Side-chain swaps in a minibinder against a haloacid dehalogenase domain hydrolase

A loop histidine, flanked by a tyrosine and an aspartate, marked the modelled binding site on the target, a haloacid dehalogenase domain protein hydrolase from Cyanobacterium. The binder was a 69-residue minibinder with two main helices.

Target sequence: MSLDSILDKTFKFDFDQTLIDSRQAEIYRKNREWSKVYDLIPQLLPYNGINELLYNLKSNNLKIGIVTSSPKNYCLKVINYWGWQIDSIVAYHDTVYHKPHPESLYKAIQQLSGEANSVIYVGVQEDDIIASSQAGILSVYATWGLTKVNQNINADYIFTQVSQLSQFILDLI

Starting binder: NLLNRPPEDMTPEEIRQALSLFEDAFDRLAAKAKKGPLSPEDEAEYARYKAQYDIVDAYAFATGADAAQ

A model of the two together, with the target as the first chain:
């Protein structure tokens, strides 16, 4: 796939620890204490550069999808709080076959473009990177939110800072 | 019958309870799905619960009932 063709691509992002630092809410999310999670949303900050990245993607008519193991309403509240324009969400209960099964990734492809070669995965889920390879989806292992990085992951790109992904995209526009 | 009840007719507590019951059903079906493809009956059950879950969940988002304690 030519890098010049990326201008018509769809970006599929993990949510927690990729777009936002949600560690403060982790225990409440695990216990389904959603009112406490929602009260914390103002403190679940986007990683440095994420707001600008998402804005620039939309400004260049690129589609943005989220693939998450979190509930849809949590994602929607965060999206609304930060003012992000998101084209699709595949949330945890939108599928019954969960990771390492690639159903969530395939559903995300179906929602936006119908073509795996038009999708770029950006995230931290090792199972999604494996599934991306199986599906012919370009994969970015985005480690800027990780405390432990898998040194042996077989992704097409590994970026440690949001600015690296931003520059990658700008070089292709 | 939770599969047919409009969320407009439910209290916030009933909405939270319904969402929790649907999520428990999804977890049971997902556990089966880890062991192999679901039967047609289990696929149909997922589809029925998912259809009603989406209606109730969207209503809860619009009204804030998903956040009430």
């Amino acid at each position: 796939m030519s890098l010049d063709s990326i201008l018509d691509k769809t970006f599929k992002f993990d949510f927690d620890q990729t777009l936002i630092d949600s560690r403060q809410a982790e225990i409440y999310r695990k216990n389904r204490e959603w009112s406490k999670v929602y009260d914390l949303i103002p403190q679940l900050l986007p990683y440095n550069g994420i707001n600008e990245l998402l804005y620039n993607l939309k400004s260049n008519n690129l589609k943005i999808g989220i693939v998450t193991s979190s509930p849809k309403n949590y994602c929607l509240k965060v999206i609304n709080y930060w003012g992000w324009q998101i084209d699709s969400i595949v949330a945890y209960h939108d599928t019954v076959y969960h990771k390492p099964h690639p159903e969530s990734l395939y559903k995300a492809i179906q929602q936006l473009s119908g073509e795996a070669n038009s999708v770029i995965y950006v995230g931290v889920q090792e199972d999604d990177i494996i599934a991306s390879s199986q599906a012919g989806i370009l994969s970015v292992y985005a480690t800027w939110g990780l405390t432990k990085v898998n040194q042996n992951i077989n992704a097409d790109y590994i970026f440690t800072q949001v600015s690296q992904l931003s520059q990658f995209i700008l070089d292709l526009i | 019958n939770l599969l047919n009840r409009p969320p407009e007719d439910m209290t916030p507590e009933e909405i939270r309870q319904a969402l929790s019951l649907f999520e428990d059903a999804f977890d049971r079906l997902a556990a089966k799905a880890k062991k192999g493809p679901l039967s047609p009956e289990d696929e149909a059950e997922y589809a029925r619960y998912k259809a009603q879950y989406d209606i109730v969940d969207a209503y809860a988002f619009a009204t804030g009932a998903d956040a009430a304690q």

The site comprised the target's loop from Tyr92 to His98, Arg32 in a separate loop, and helical surfaces bearing Trp34, Ser35, Tyr38, Asn73, Leu76, Lys77 and Asn80. All structures and effects were computed, with no laboratory measurement. Each candidate carried one or two swaps in the binder and was compared with the reference, the best design up to that point.

(1) S20D+E45L altered Ser20 in the first helix, which grazed target Arg32, and Glu45 in the second, which had no lasting contact. The candidate outperformed the starting design in predicted binding and became the reference. Asp20 formed a backbone hydrogen bond with that arginine and Leu45 stayed clear of the target, while binder Lys50 and Tyr53 lost their packing on target His93. Extra negative charge near an arginine plausibly helped, but neither swap was tested alone.

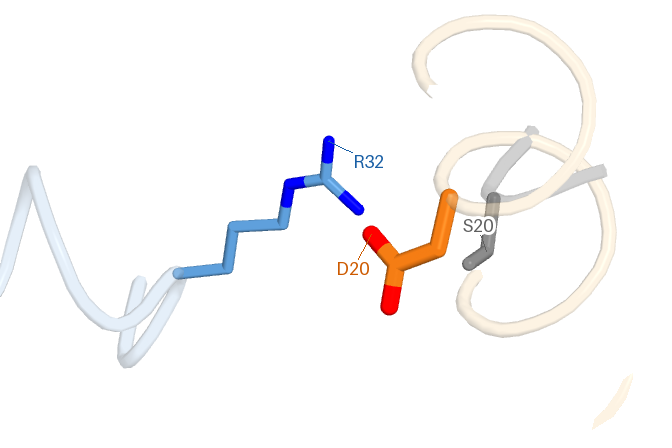
S20D beside target Arg32, with the old side chain gray, the new one orange and the target blue. Each close-up shows one of several predicted models, with close polar atoms joined by dashes; the text goes by what most predictions agree on, which may be fewer bonds.

(2) D24Y replaced a first-helix aspartate that formed a salt bridge with target Arg32. In the model, the swap appeared to compromise binding. Tyr24 found no stable partner, and backbone hydrogen bonds from binder Asp20 to target Arg32 and binder Asp57 to target Asn73 disappeared. A neutral ring presumably could not replace the charge pairing.

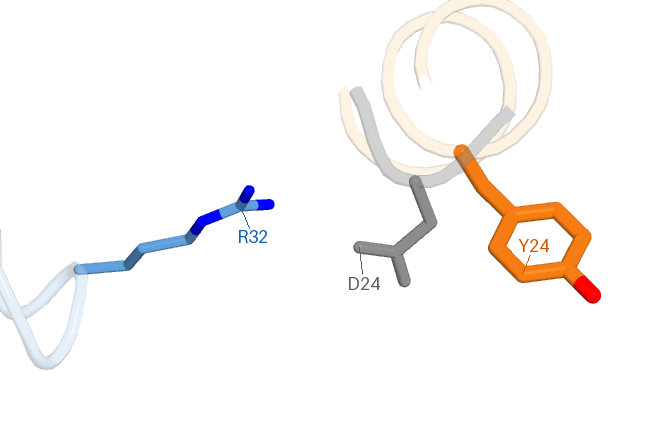
D24Y with target Arg32.

(3) L29M+D66A changed Leu29, which brushed target Val96 from the first helix, and Asp66 in the tail, which hydrogen-bonded to and lay against target Tyr38 and formed a salt bridge with target Lys77. The pair was strongly unfavorable for predicted binding. The model could not place the binder reliably. Losing the well-connected carboxylate seemed the likelier cause, although the methionine could have contributed.

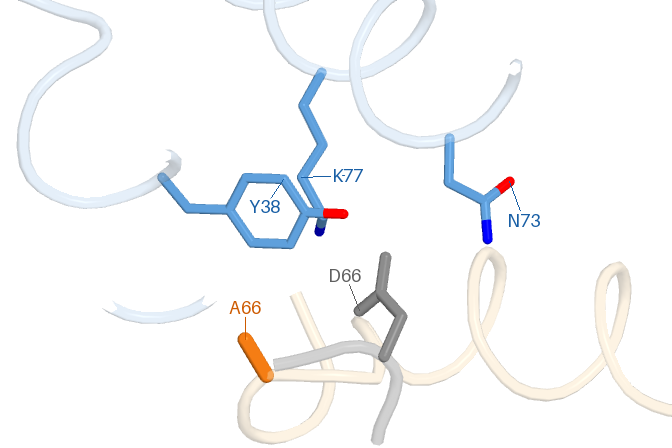
D66A, overlaid on the earlier pose, with target Tyr38, Asn73 and Lys77.

(4) L29Y put an aromatic ring in place of the same leucine at the edge of target Val96. With this swap, predicted binding weakened. Tyr29 still only skimmed the valine, and binder Tyr46 lost its hydrogen bond to the backbone of target Asp94. The extra bulk may have disturbed neighboring binder residues without adding useful contact.

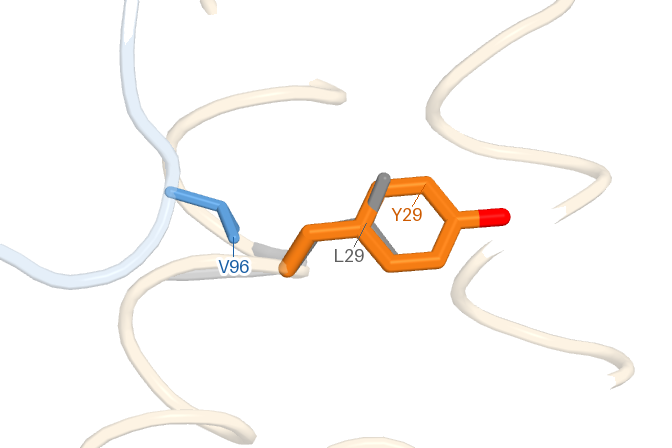
L29Y with target Val96.

(5) F26Y added a hydroxyl to the first-helix phenylalanine resting on target His93. Per the model, it probably lowered affinity. Tyr26 nevertheless hydrogen-bonded to target His98 and the backbone of Tyr92 and Thr95, and packed widely across that loop. Meanwhile, binder Glu23 and Asp24 lost their salt bridges to target Arg32, and Asp20 its backbone bond. Accommodating the hydroxyl may have drawn the helix away from the arginine, at a cost the new contacts did not repay.

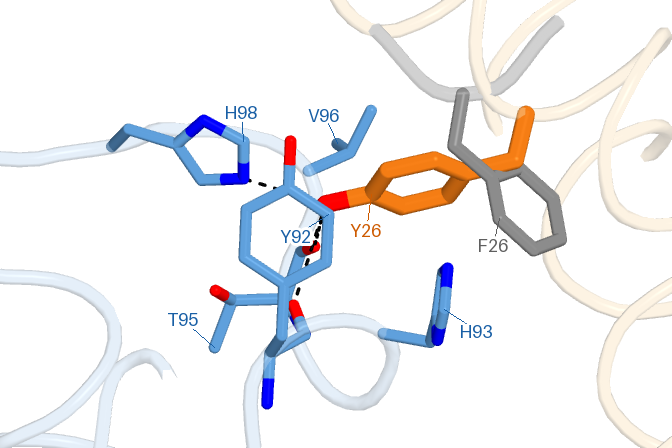
F26Y with target Tyr92, His93, Thr95, Val96 and His98.

(6) D57S shortened and neutralized a second-helix aspartate that held target Asn73 through backbone and side-chain hydrogen bonds. The swap was predicted to improve binding, and this candidate became the reference. Ser57 kept only the backbone bond, but binder Lys50 and Tyr53 regained their packing on target His93. A smaller, uncharged residue perhaps let the helix settle more comfortably against the site.

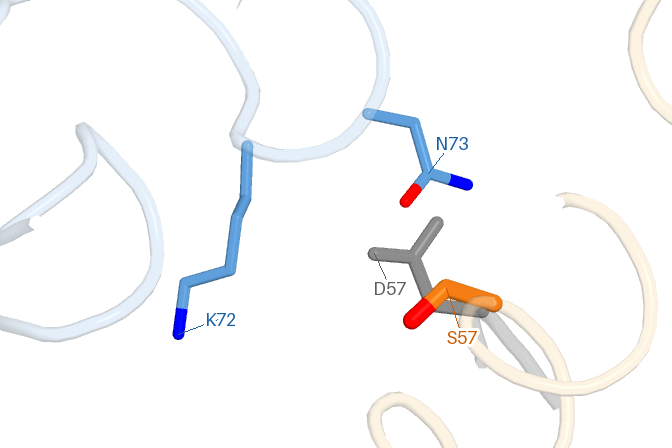
D57S with target Lys72 and Asn73.

(7) F61D introduced a carboxylate at the end of the second helix, where phenylalanine lay across target Asn73, Leu76 and Lys77. The candidate fell far below the reference in predicted binding. No dependable arrangement of the complex emerged. Despite the nearby lysine, this patch probably needed a nonpolar face to cover the leucine and the lysine's hydrocarbon stem.

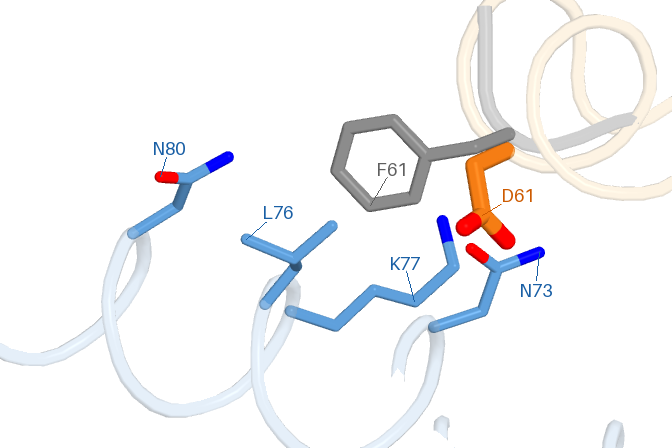
F61D, overlaid on the earlier pose, with target Asn73, Leu76, Lys77 and Asn80.

(8) A30L+A33F enlarged two first-helix alanines: Ala30 lay just within reach of target Val96 and His98, and Ala33 sat against target Val96 and Tyr97. In the calculations, the pair appeared to compromise binding severely. Leu30 merely brushed target Tyr92 and His98, and Phe33 kept Tyr97 but not Val96. Binder Leu38 and Tyr46 lost backbone hydrogen bonds to this loop, and binder Glu23 its salt bridge to target Arg32. Crowding was a likely cause, though it could not be assigned to either swap.

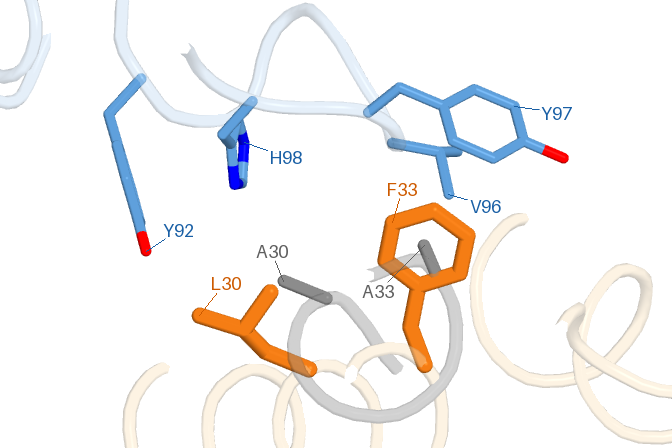
A30L+A33F with target Tyr92, Val96, Tyr97 and His98.

(9) A60G removed a methyl group from a second-helix position with no persistent target contact. The swap was favorable for predicted binding and was carried into the reference. Gly60 also made no contact, but binder Arg16 and Ala67 now packed on target Trp34, and binder Ser57 gained a side-chain hydrogen bond to target Asn73. The effect was apparently indirect, perhaps reflecting freedom for the helix end and tail to adjust.

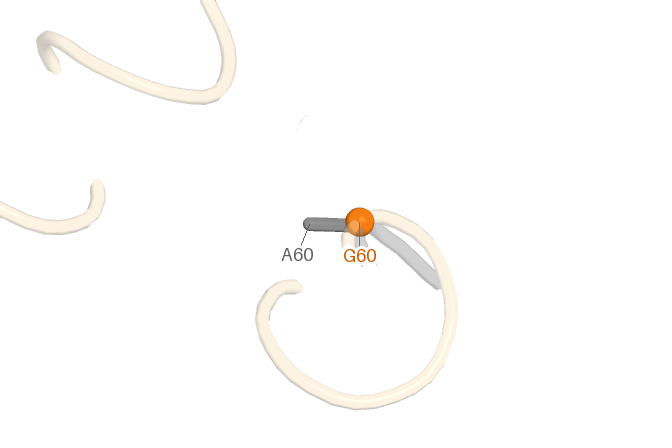
A60G, with no target residue close enough to be drawn.

(10) F61Q substituted a neutral amide for the ring covering target Asn73, Leu76 and Lys77. With glutamine there, modelled binding weakened. Gln61 still packed on the asparagine and lysine and hydrogen-bonded to the latter, but it left the leucine, and binder Ala67 left target Trp34. As with aspartate, a polar group seemed a poor substitute for hydrophobic cover.

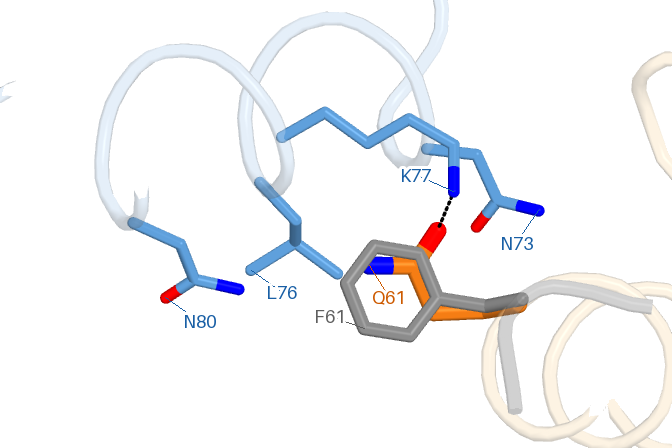
F61Q with target Asn73, Leu76, Lys77 and Asn80.

(11) P37E replaced a proline in the loop between the binder's helices that made glancing contact with target Tyr97. Per the model, it probably did not alter affinity, and the reference was kept. Glu37 made no steady contact. Binder Leu38 and Glu43 lost their hydrogen bonds to the tyrosine, while Leu38 packed against it instead, a trade that may have roughly balanced.

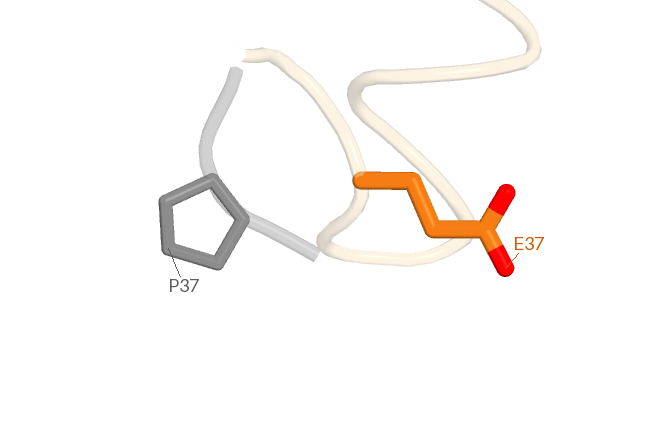
P37E, with the old binder overlaid on the new pose and no target residue close enough to be drawn.

(12) Y46M removed a second-helix tyrosine that hydrogen-bonded to the backbone of target His93, Asp94 and Thr95 and packed on Thr95 and Val96. The prediction was that it probably impaired binding. Met46 retained only the valine contact, and binder Ser57 and Ala67 lost their recent gains. Methionine offered nonpolar bulk but no hydroxyl for the loop's backbone, which likely explained the decline.

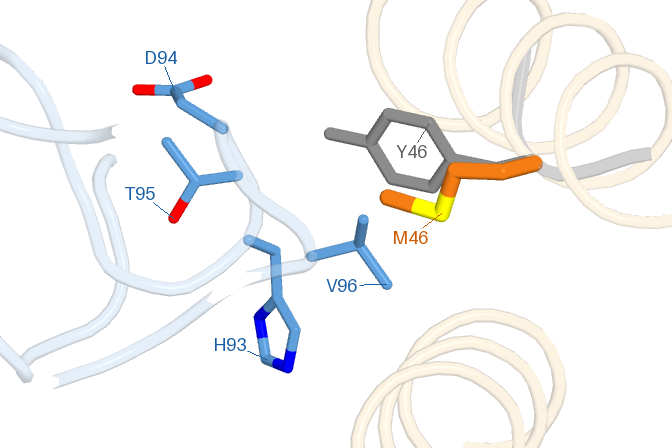
Y46M with target His93, Asp94, Thr95 and Val96.

(13) E23Q+P37E combined the swap of the proline beside target Tyr97 with neutralization of first-helix Glu23, which paired with target Arg32 and packed on target His93. The candidate underperformed the reference in predicted binding. Gln23 lay against target Arg32 and Tyr92 without a salt bridge, binder Asp20 lost the bridge it had by then formed to that arginine, and Glu37 again had no partner. Since P37E alone had been neutral, the missing charge at position 23 was the probable cause.

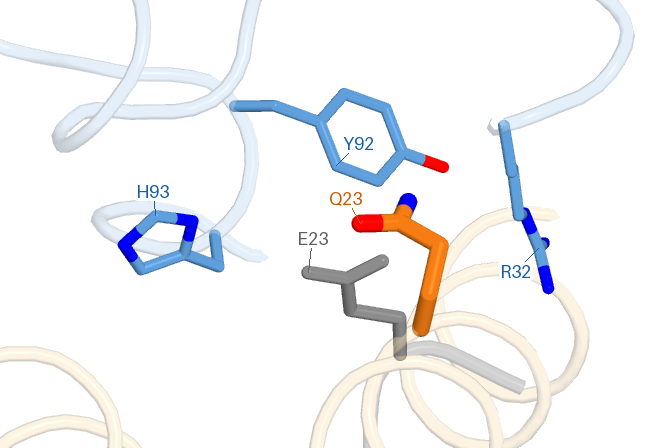
E23Q with target Arg32, Tyr92 and His93.

(14) F61W+D66N enlarged the ring on target Asn73, Leu76 and Lys77 and neutralized the tail aspartate, then hydrogen-bonded to target Tyr38 and Asn73. Computationally, the pair appeared to compromise binding greatly. The binder shifted on the target: Trp61 exchanged Asn73 for Asn80, and Asn66 kept only the bond to Asn73. Binder Arg16 and Asp20 also lost their holds on target Trp34 and Arg32, respectively. Either the larger ring or the lost charge could have displaced it.

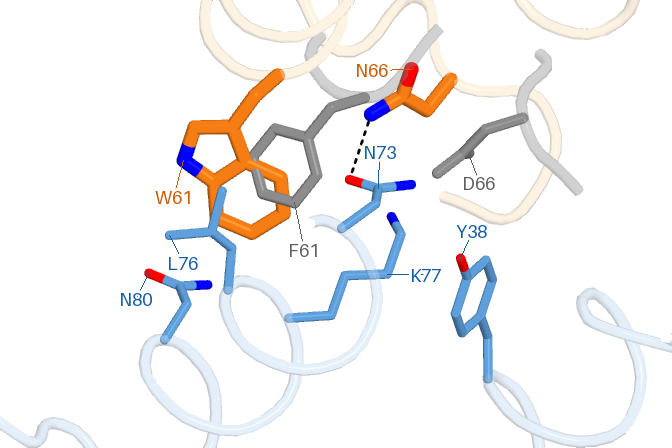
F61W+D66N with target Tyr38, Asn73, Leu76, Lys77 and Asn80.

(15) K50G deleted a second-helix side chain that packed on target His93 and Asp94 and formed a salt bridge with the latter. It was highly unfavorable for computed binding. Gly50 scarcely reached the histidine, and binder Glu23 and Tyr46 also lost contacts with it. Lysine had probably supplied both a packing surface and a countercharge, useful with binder Asp54 close to the target aspartate; glycine may also have loosened the helix.

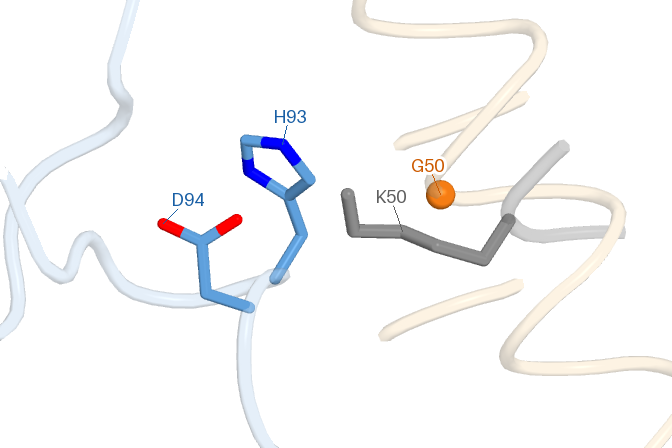
K50G with target His93 and Asp94.

(16) D20W+F26S exchanged the aspartate held to target Arg32 by a salt bridge and a backbone bond, along with the phenylalanine on target His93. With both swaps, predicted binding weakened sharply. Trp20 only grazed the arginine, and Ser26 hardly met target His93 and Val96. Binder Glu23 lost its salt bridge, and binder Ala33 its packing on the valine. Both charge pairing and aromatic packing had been removed, so their shares could not be separated.

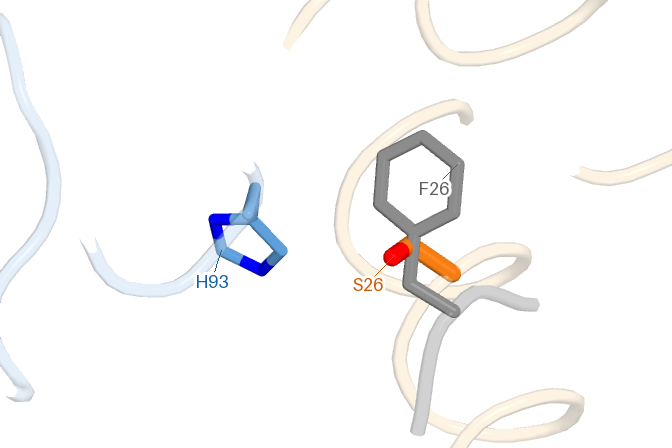
F26S with target His93.

(17) S57Q+A67Y lengthened the serine hydrogen-bonded to target Asn73 and the tail alanine nestled against target Trp34, Ser35 and Tyr38. Per the model, the pair probably lowered affinity by a wide margin. Gln57 made further contacts with target Lys72 and Asn73, whereas Tyr67 kept only target Tyr38, on which binder Asp66 no longer packed. One or both positions may have lacked room for a larger residue.

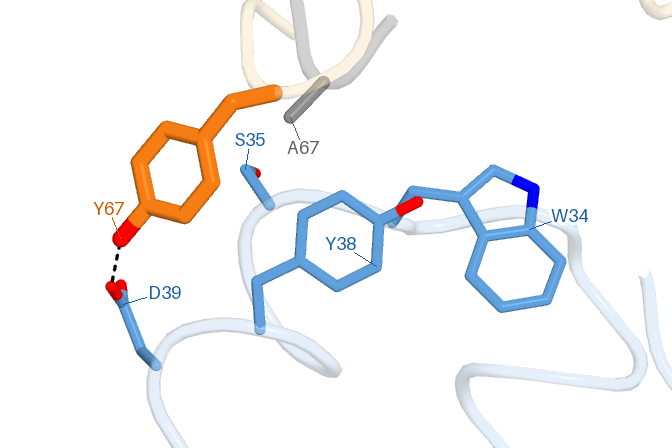
A67Y with target Trp34, Ser35, Tyr38 and Asp39.

(18) A31E added a charge at a first-helix position that had no regular contact with the target. The model suggested that it probably made no difference to binding, and the reference stood. Glu31 likewise stayed off the target, presumably facing solvent, and the only addition was packing of binder Asp66 on target Asn73.

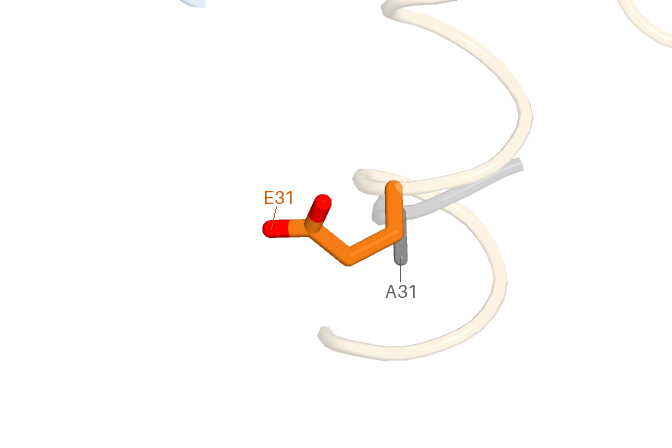
A31E, with no target residue close enough to be drawn.

The best design was candidate 9, carrying S20D+E45L+D57S+A60G. Its predicted binding was far better than that of the starting design, and its interface was modelled with confidence.

Final binder: NLLNRPPEDMTPEEIRQALDLFEDAFDRLAAKAKKGPLSPEDEALYARYKAQYDIVSAYGFATGADAAQ

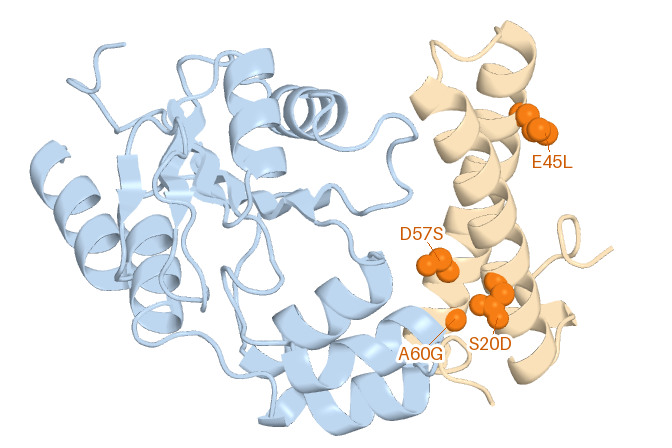
The whole final complex, with the target pale blue, the binder pale orange and the side chains that differ from the start as orange spheres.

The predictions favored an acidic first helix opposite target Arg32, formed by binder Asp20, Glu23, Asp24 and Asp27. Along the target loop from Tyr92 to His98, they favored phenylalanine at binder position 26 on His93, tyrosine at 46 to bond with the loop's backbone, and lysine at 50 to pair with Asp94. Against the target's helices, they favored phenylalanine at 61 over Leu76 and Lys77, serine at 57 beside Asn73, and glycine at 60. Paired swaps gave less certain support for aspartate at 66 near target Tyr38, and for alanines at 30, 33 and 67.

Binder positions 31 and 37 each tolerated glutamate. The changes to avoid, on these predictions, were removing the charges facing target Arg32 or Asp94, making binder position 61 polar, and adding bulk where the binder already lay close to the target. New hydrogen bonds, as at binder Tyr26 and Gln61, did not compensate when established salt bridges or hydrophobic packing were lost.